The target is a DUF2087 domain-containing protein from Eubacteriales.

Target sequence: MQKIKPFLNEEGKIKQIPSKQSKQLLVYEYLAEKFDDDQEYSEKSVNQLIDAWHTFGDCILLRRGLIETGFLCRLSDGSKYWKNKEKDQIQ

Starting nanobody, numbered sequentially along the chain: EVQLVESGGGLVQAGGSLGLSCSASGLTVSDYHMGWYRQAPGKQREFVARIRLGGYITYADTVKGRFTISRDNAKNTVYLQMNSLKPEDTAVYYCSSRNEYGESYWGQGTLVTVSS

Computed backbone of the complex, before any changes:
């Protein structure tokens, strides 16, 4: 289902953050799909990737949201970010 | 030392209700993605419900509409209210936690048996 479509522009970039949390999860899930599963990112690289996929110039807000939803993990000093992998949660 | 301690499990009739609790020590539940998983005998552990660091909640399709996850930050406790229970809900229920740094912890589990 293209439930994310109302929140994207014609280029597939996020143009707004929804008010309802369930819709916000769709936005963060969509954004997380742009990250590679096997790659570690610097904070600058995360910001650059987020900037490529949204229109309103607030990569810090979106990066915090990716952390708060659990789609990304990071080191405490912010030097590395990586995608949260489903199988790693079973440990 | 981090500990997650589940309680509230037991025997209940089908169609009944049961409330589970997960008391945490050594971590603050509002700083963690908290969740419930369950494992029936002979089956793989499966996701039940999650309340994320930012408050976002997700349920497995099999429990949606019947189960409610909640968090009480003052008591440092996460709950799972289970209504309209079915024999298929019989399992050991585990509390889980994971923070933004990838550190994760599990409880020992509490047994829920739903009889017909």
């Amino acid at each position: 289902m293209q439930k994310i479509k109302p929140f994207l522009n014609e280029e597939g970039k996020i143009k707004q953050i929804p008010s309802k949390q369930s819709k916000q999860l769709l936005v963060y899930e969509y954004l997380a799909e742009k990250f590679d599963d096997d790659q570690e990112y610097s904070e600058k690289s995360v910001n650059q990737l987020i900037d490529a996929w949204h229109t309103f110039g607030d990569c810090i807000l979106l990066r915090r949201g990716l952390i708060e939803t659990g789609f990304l993990c990071r080191l405490s000093d912010g030097s590395k970010y990586w995608k949260n992998k489903e199988k790693d949660q079973i440990q | 030392e981090v500990q997650l301690v589940e309680s509230g499990g037991g025997l209940v009739q089908a169609g009944g209700s049961l409330g589970l609790s997960c008391s945490a020590s050594g971590l603050t539940v509002s700083d963690y993605h908290m969740g419930w998983y369950r494992q029936a005998p002979g089956k793989q552990r499966e996701f039940v419900a999650r309340i994320r660091l930012g408050g976002y909640i997700t349920y497995a399709d099999t429990v949606k509409g019947r189960f409610t996850i909640s968090r009480d930050n003052a008591k440092n406790t996460v709950y799972l209210q289970m209504n309209s229970l079915k024999p298929e809900d019989t399992a050991v229920y585990y509390c889980s936690s994971r923070n933004e740094y990838g550190e994760s912890y599990w409880g020992q589990g509490t047994l829920v048996t739903v009889s017909s």

All structures and binding outcomes described here are computational predictions, and none has been measured.

The first step puts leucine in place of Glu100 and arginine in place of Tyr101, both in the nanobody's CDR3. The predicted effect is strongly negative, and the starting design remains the template. In that design, Glu100 forms a salt bridge and a backbone hydrogen bond with the target's Arg74 and rests against Ile67, while Tyr101 lies along the target's Arg74, Leu75 and Ser76. The variant has no reliable pose. Trading a negative charge for a positive one near Arg74 may be responsible, but this pair cannot separate the two substitutions.

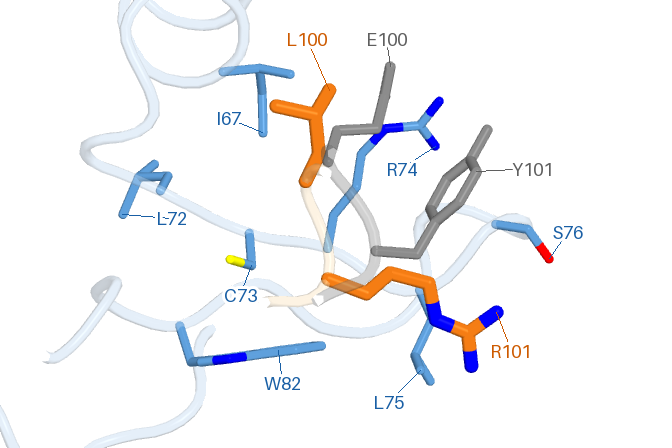
Leucine 100 and arginine 101 overlaid on the template's pose near target Ile67 and Arg74 to Ser76, with old side chains gray, new ones orange and target residues blue. Each close-up shows one of several predicted models, with close polar atoms joined by dashes; the text counts only contacts that most of the models share.

The next step tries arginine in place of Tyr101 alone. The modelled interaction gets much weaker, again without a dependable pose, so this substitution is enough to cause a large loss. A flexible cation is probably a poor replacement for a flat ring lying against the target's Arg74.

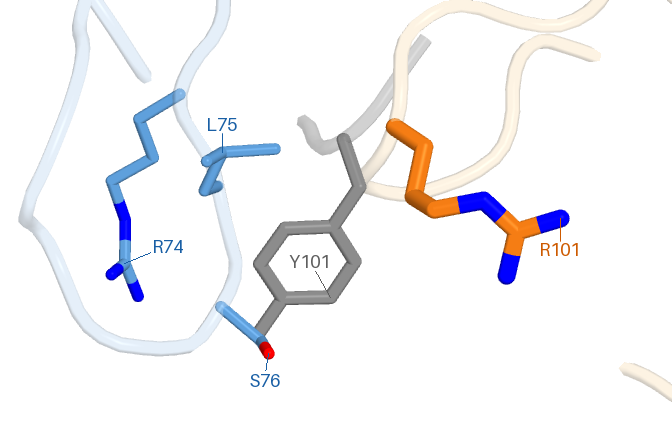
Arginine 101 overlaid on the template's pose beside target Arg74, Leu75 and Ser76.

Alanine in place of Glu100, with Tyr101 intact, is predicted to diminish binding. The backbone hydrogen bond to the target's Arg74 survives, but the salt bridge and the contact with Ile67 go. The main chain apparently holds the loop in position, while the glutamate side chain adds an attraction that a methyl group cannot.

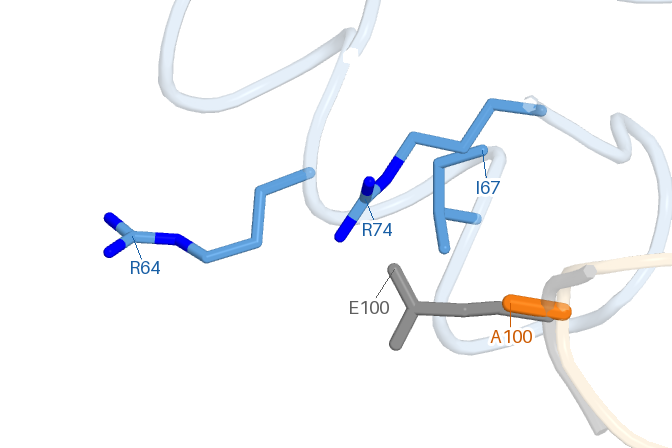
Alanine in place of Glu100, with target Arg64, Ile67 and Arg74.

Lysine in place of Arg52 in CDR2, together with glutamine in place of Tyr101, brings a large predicted loss. Arg52 lies against the target's Leu25 and Thr69 and hydrogen-bonds to the Thr69 backbone. Lysine keeps the charge but lacks the flat guanidinium group, and glutamine gives up the ring at 101. No convincing pose emerges, so lysine's own contribution is unknown.

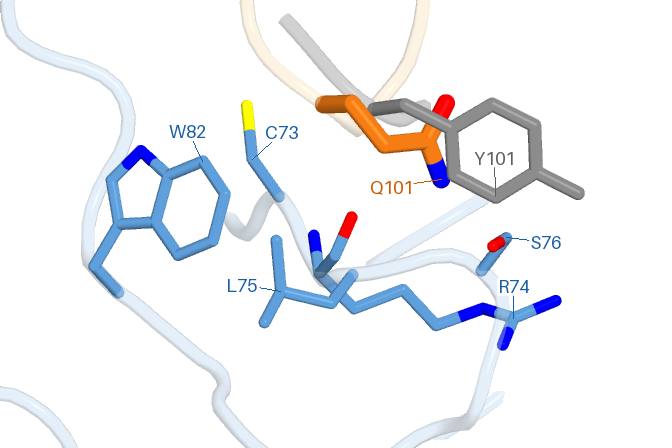
Glutamine 101 overlaid on the template's pose near target Arg74, Leu75 and Ser76.

With asparagine in place of Gly55 and phenylalanine in place of Tyr56, both in CDR2, predicted binding is essentially unchanged, and the template stays as it is. Phenylalanine keeps the ring's contacts with the target's Gln21, Gln24, Leu25 and Thr69 but loses the hydrogen bond to Gln24. Position 55, which only grazed Gln21, now hydrogen-bonds to it through the backbone. Elsewhere, the binder's Tyr37 and Arg50 reach the target's Asp88, and Arg98 meets Glu86. These gains may offset the missing hydroxyl.

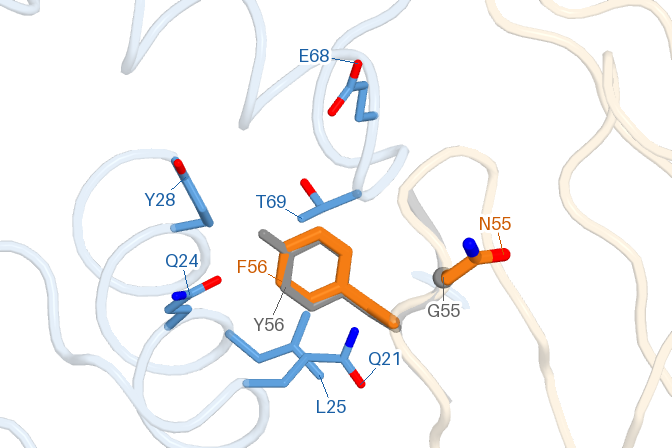
Asparagine 55 and phenylalanine 56, with target Gln21, Gln24, Leu25 and Thr69.

The following step combines methionine in place of His33 in CDR1 with alanine in place of Gly54 in CDR2. The modelled interaction gets far weaker. In the template, His33 sits against the target's Glu68 and Gly70, and Gly54 shares a backbone hydrogen bond with Glu68. The variant cannot be placed with confidence. Losing the histidine ring or restricting the turn at glycine could each upset this patch.

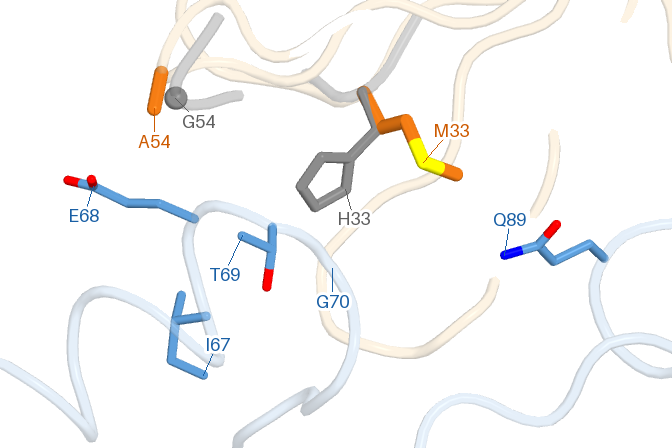
Methionine 33 and alanine 54 overlaid on the template's pose near target Glu68, Thr69 and Gly70.

Tyrosine in place of Arg50 and histidine in place of Arg52, both in CDR2, give a predicted gain, and this variant becomes the template. Position 50 trades a hydrogen bond to the target's Gln89 for contact with Asp88. His52 lets go of Leu25, keeps the contact and backbone hydrogen bond with Thr69, and now also touches and hydrogen-bonds to Asp88. The binder's Phe47 and Arg98 engage Asp88 too, the latter through a salt bridge, and Tyr56 reaches the target's Glu68. Compact rings may let the target's loop around Asp88 settle better than long arginines do, though the credit belongs to the pair.

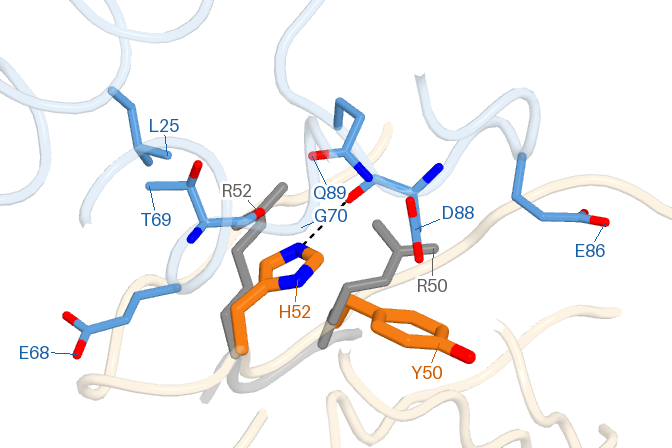
Tyrosine 50 and histidine 52, with target Leu25, Thr69, Asp88 and Gln89.

On this template, phenylalanine in place of Tyr56 by itself has a negative predicted effect. The ring keeps its neighbours and even adds the target's Tyr28, but the hydrogen bond to Gln24 disappears. This suggests that the hydroxyl is useful, and that the earlier neutral result reflects compensation by Asn55 or the different background.

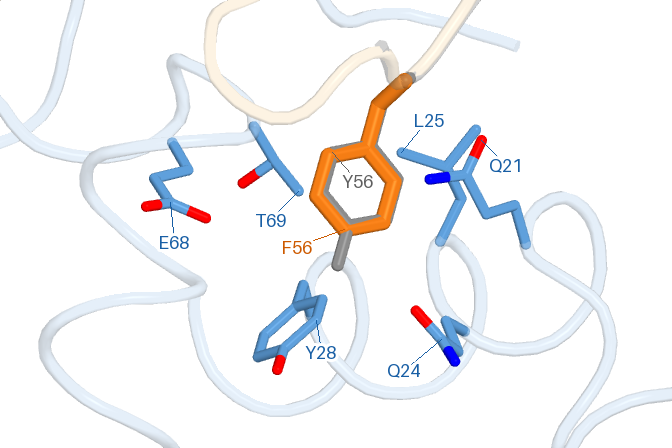
Phenylalanine in place of Tyr56, with target Gln21, Gln24, Leu25, Tyr28, Glu68 and Thr69.

Leucine in place of His52, paired with arginine in place of Gly54, is predicted to diminish binding sharply. No trustworthy pose results. Leucine's side chain cannot make the histidine's hydrogen bonds to the target's Thr69 and Asp88. Arginine adds bulk at a glycine whose backbone, in this template, bonds to the target's Gln21. Either could account for the loss.

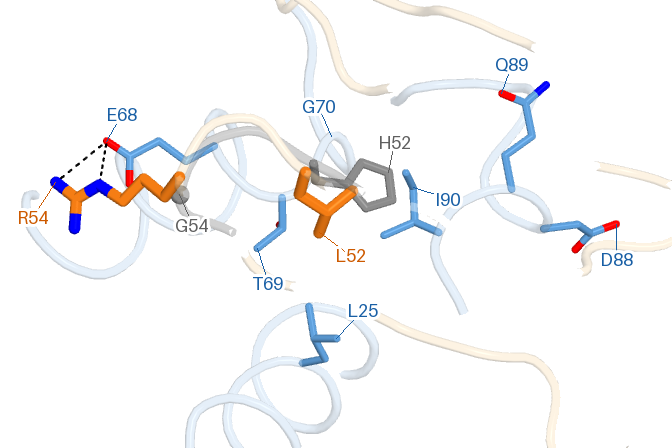
Leucine 52 and arginine 54, with target Leu25, Glu68, Thr69 and Asp88.

Phenylalanine in place of Arg98 in CDR3 is predicted to boost binding, and the template now carries it along with Tyr50 and His52. The salt bridge to the target's Asp88 gives way to ring contacts with Gly70 and Asn84. The binder's His33 gains a hydrogen bond to the backbone of target Ile67. In the framework, Gln44 meets the target's Ile90 and Arg45 pairs its backbone with Gln91, while Tyr50 eases away from Asp88. Since glycine leaves the target's backbone exposed, a flat ring can lie close there, which seems to be worth more than the ion pair.

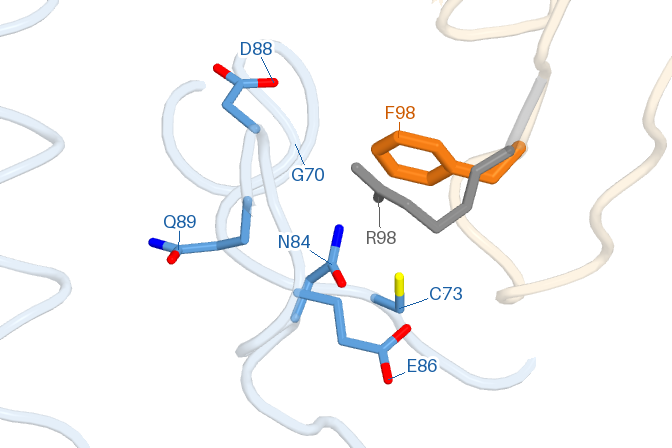
Phenylalanine in place of Arg98, with target Gly70, Asn84 and Asp88.

A step with leucine in place of Ile57 in CDR2 and tryptophan in place of Glu100 has a strongly negative predicted effect. Position 57 only brushes the target's Leu25, before and after. Tryptophan keeps the backbone bond to the target's Arg74 and lies against Arg74 and Ser76, but forfeits the Ile67 contact and the salt bridges that Glu100 makes here with Arg64 and Arg74. The binder's His33 also loses its hold on Ile67, Glu68 and Gly70. Given the alanine result, tryptophan is the likelier cause, although it is not tested alone.

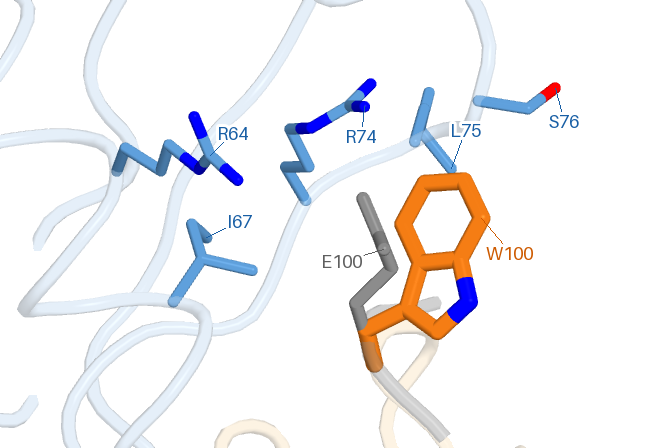
Tryptophan in place of Glu100, with target Arg64, Ile67, Arg74 and Ser76.

With leucine in place of Asn99 and aspartate in place of Tyr101, both in CDR3, the modelled interaction gets much weaker and the pose becomes uncertain. Asn99 has only marginal contact with the target's Cys73. Aspartate might seem a good partner for the target's Arg74, but it is probably too small to cover the surface that tyrosine does. Leucine's share of the loss is unresolved.

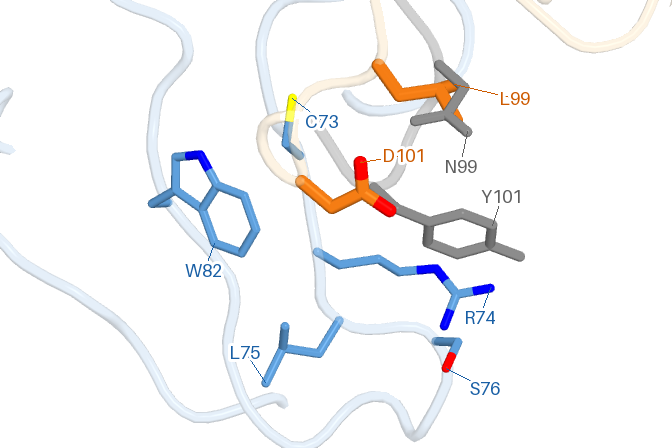
Leucine 99 and aspartate 101 overlaid on the template's pose near target Cys73 to Ser76.

Leucine in place of Tyr50 produces a large predicted loss. Tyr50 hardly reaches the target's Asp88 in this template and leucine makes no consistent contact, so direct contacts do not explain the size of the effect. The binder's His33, Gln44 and Arg45, however, lose the interactions they gained with Phe98. Tyrosine may support the surrounding binding surface in a way that a shorter, branched side chain cannot.

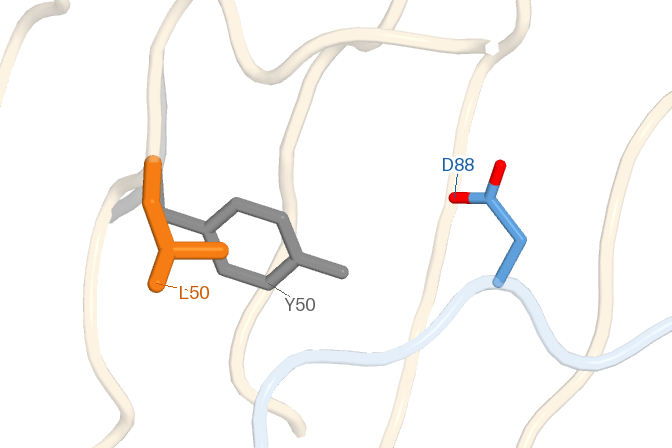
Leucine in place of Tyr50, with target Asp88.

For glutamine in place of Tyr101, now on its own, the predicted effect is strongly negative. Glutamine hydrogen-bonds to the backbone of the target's Arg74 and touches Leu75, but no longer packs against Arg74 or Ser76. Although the binder's Glu100 moves against Arg74, framework residues Gln44, Arg45 and Phe47 lose contacts with the target's Ile90, Gln91 and Asp88. A new hydrogen bond apparently cannot replace the ring, which may steady the whole pose.

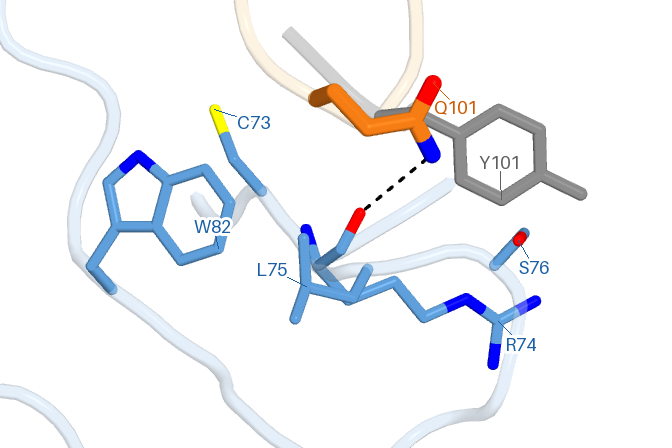
Glutamine in place of Tyr101, with target Arg74, Leu75 and Ser76.

Leucine in place of Tyr101 is predicted to diminish binding greatly, leaving no well-defined pose. Hydrophobicity alone thus seems insufficient along the target's Arg74, Leu75 and Ser76. Every replacement tried here lacks a broad aromatic face, which is the simplest explanation for their shared behaviour.

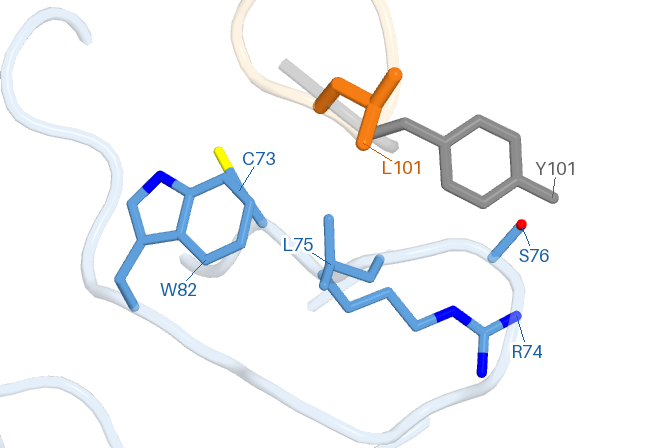
Leucine in place of Tyr101, with target Arg74, Leu75 and Ser76.

Proline in place of Gly54 makes the modelled interaction far weaker, with no credible pose. Gly54 hydrogen-bonds to the target's Gln21 through its backbone, and proline both removes the amide hydrogen and constrains the turn. Together with the paired substitutions to alanine and arginine, this suggests a need for glycine's small size or backbone freedom, though only proline is isolated.

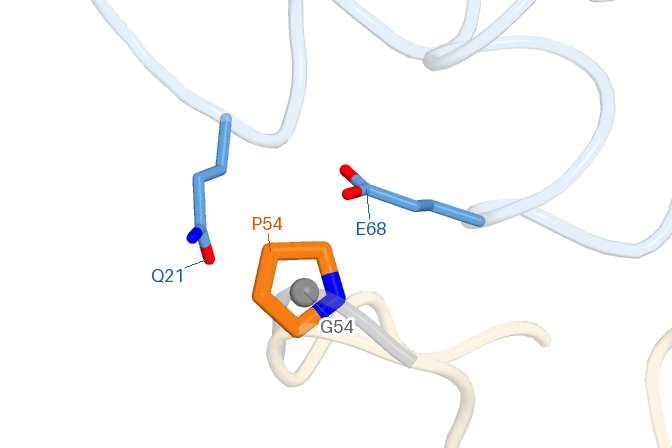
Proline in place of Gly54, with target Gln21 and Glu68.

The best design overall carries tyrosine in place of Arg50, histidine in place of Arg52 and phenylalanine in place of Arg98. It shows a large predicted gain over the starting nanobody, with moderate confidence in the modelled interface.

Its sequence: EVQLVESGGGLVQAGGSLGLSCSASGLTVSDYHMGWYRQAPGKQREFVAYIHLGGYITYADTVKGRFTISRDNAKNTVYLQMNSLKPEDTAVYYCSSFNEYGESYWGQGTLVTVSS

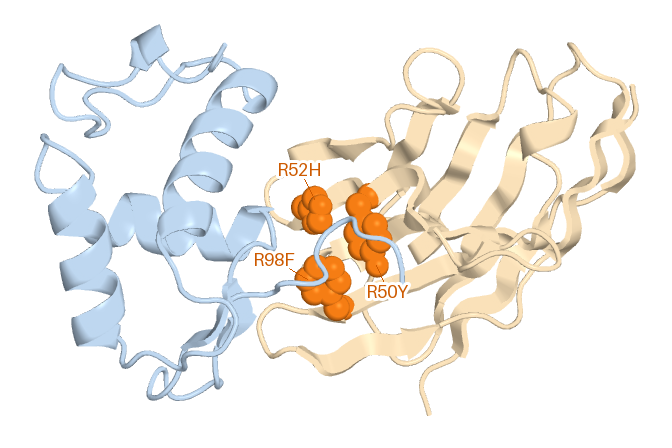
The whole final complex, with the target pale blue, the binder pale orange and the side chains that differ from the start as orange spheres.

In CDR3, the predictions favor tyrosine at 101 along the target's Arg74 to Ser76, an acidic residue at 100 between Arg64 and Arg74, and phenylalanine at 98 over Gly70 and Asn84. In CDR2, they favor a ring with a hydroxyl at 56 to reach the target's Gln24, glycine at 54, and the pairing of Tyr50 with His52, the latter touching Thr69 and Lys87 in the final model. The binder's His33 sits against the target's Ile67, Glu68 and Gly70, while framework residues Tyr37, Gln44, Arg45, Phe47 and Trp106 hold the target's tail from Asp88 to Gln91, though none of these is tested by a single substitution. The predictions argue against non-aromatic residues at 101, removing the charge at 100, dropping the hydroxyl at 56, leucine at 50 and proline at 54.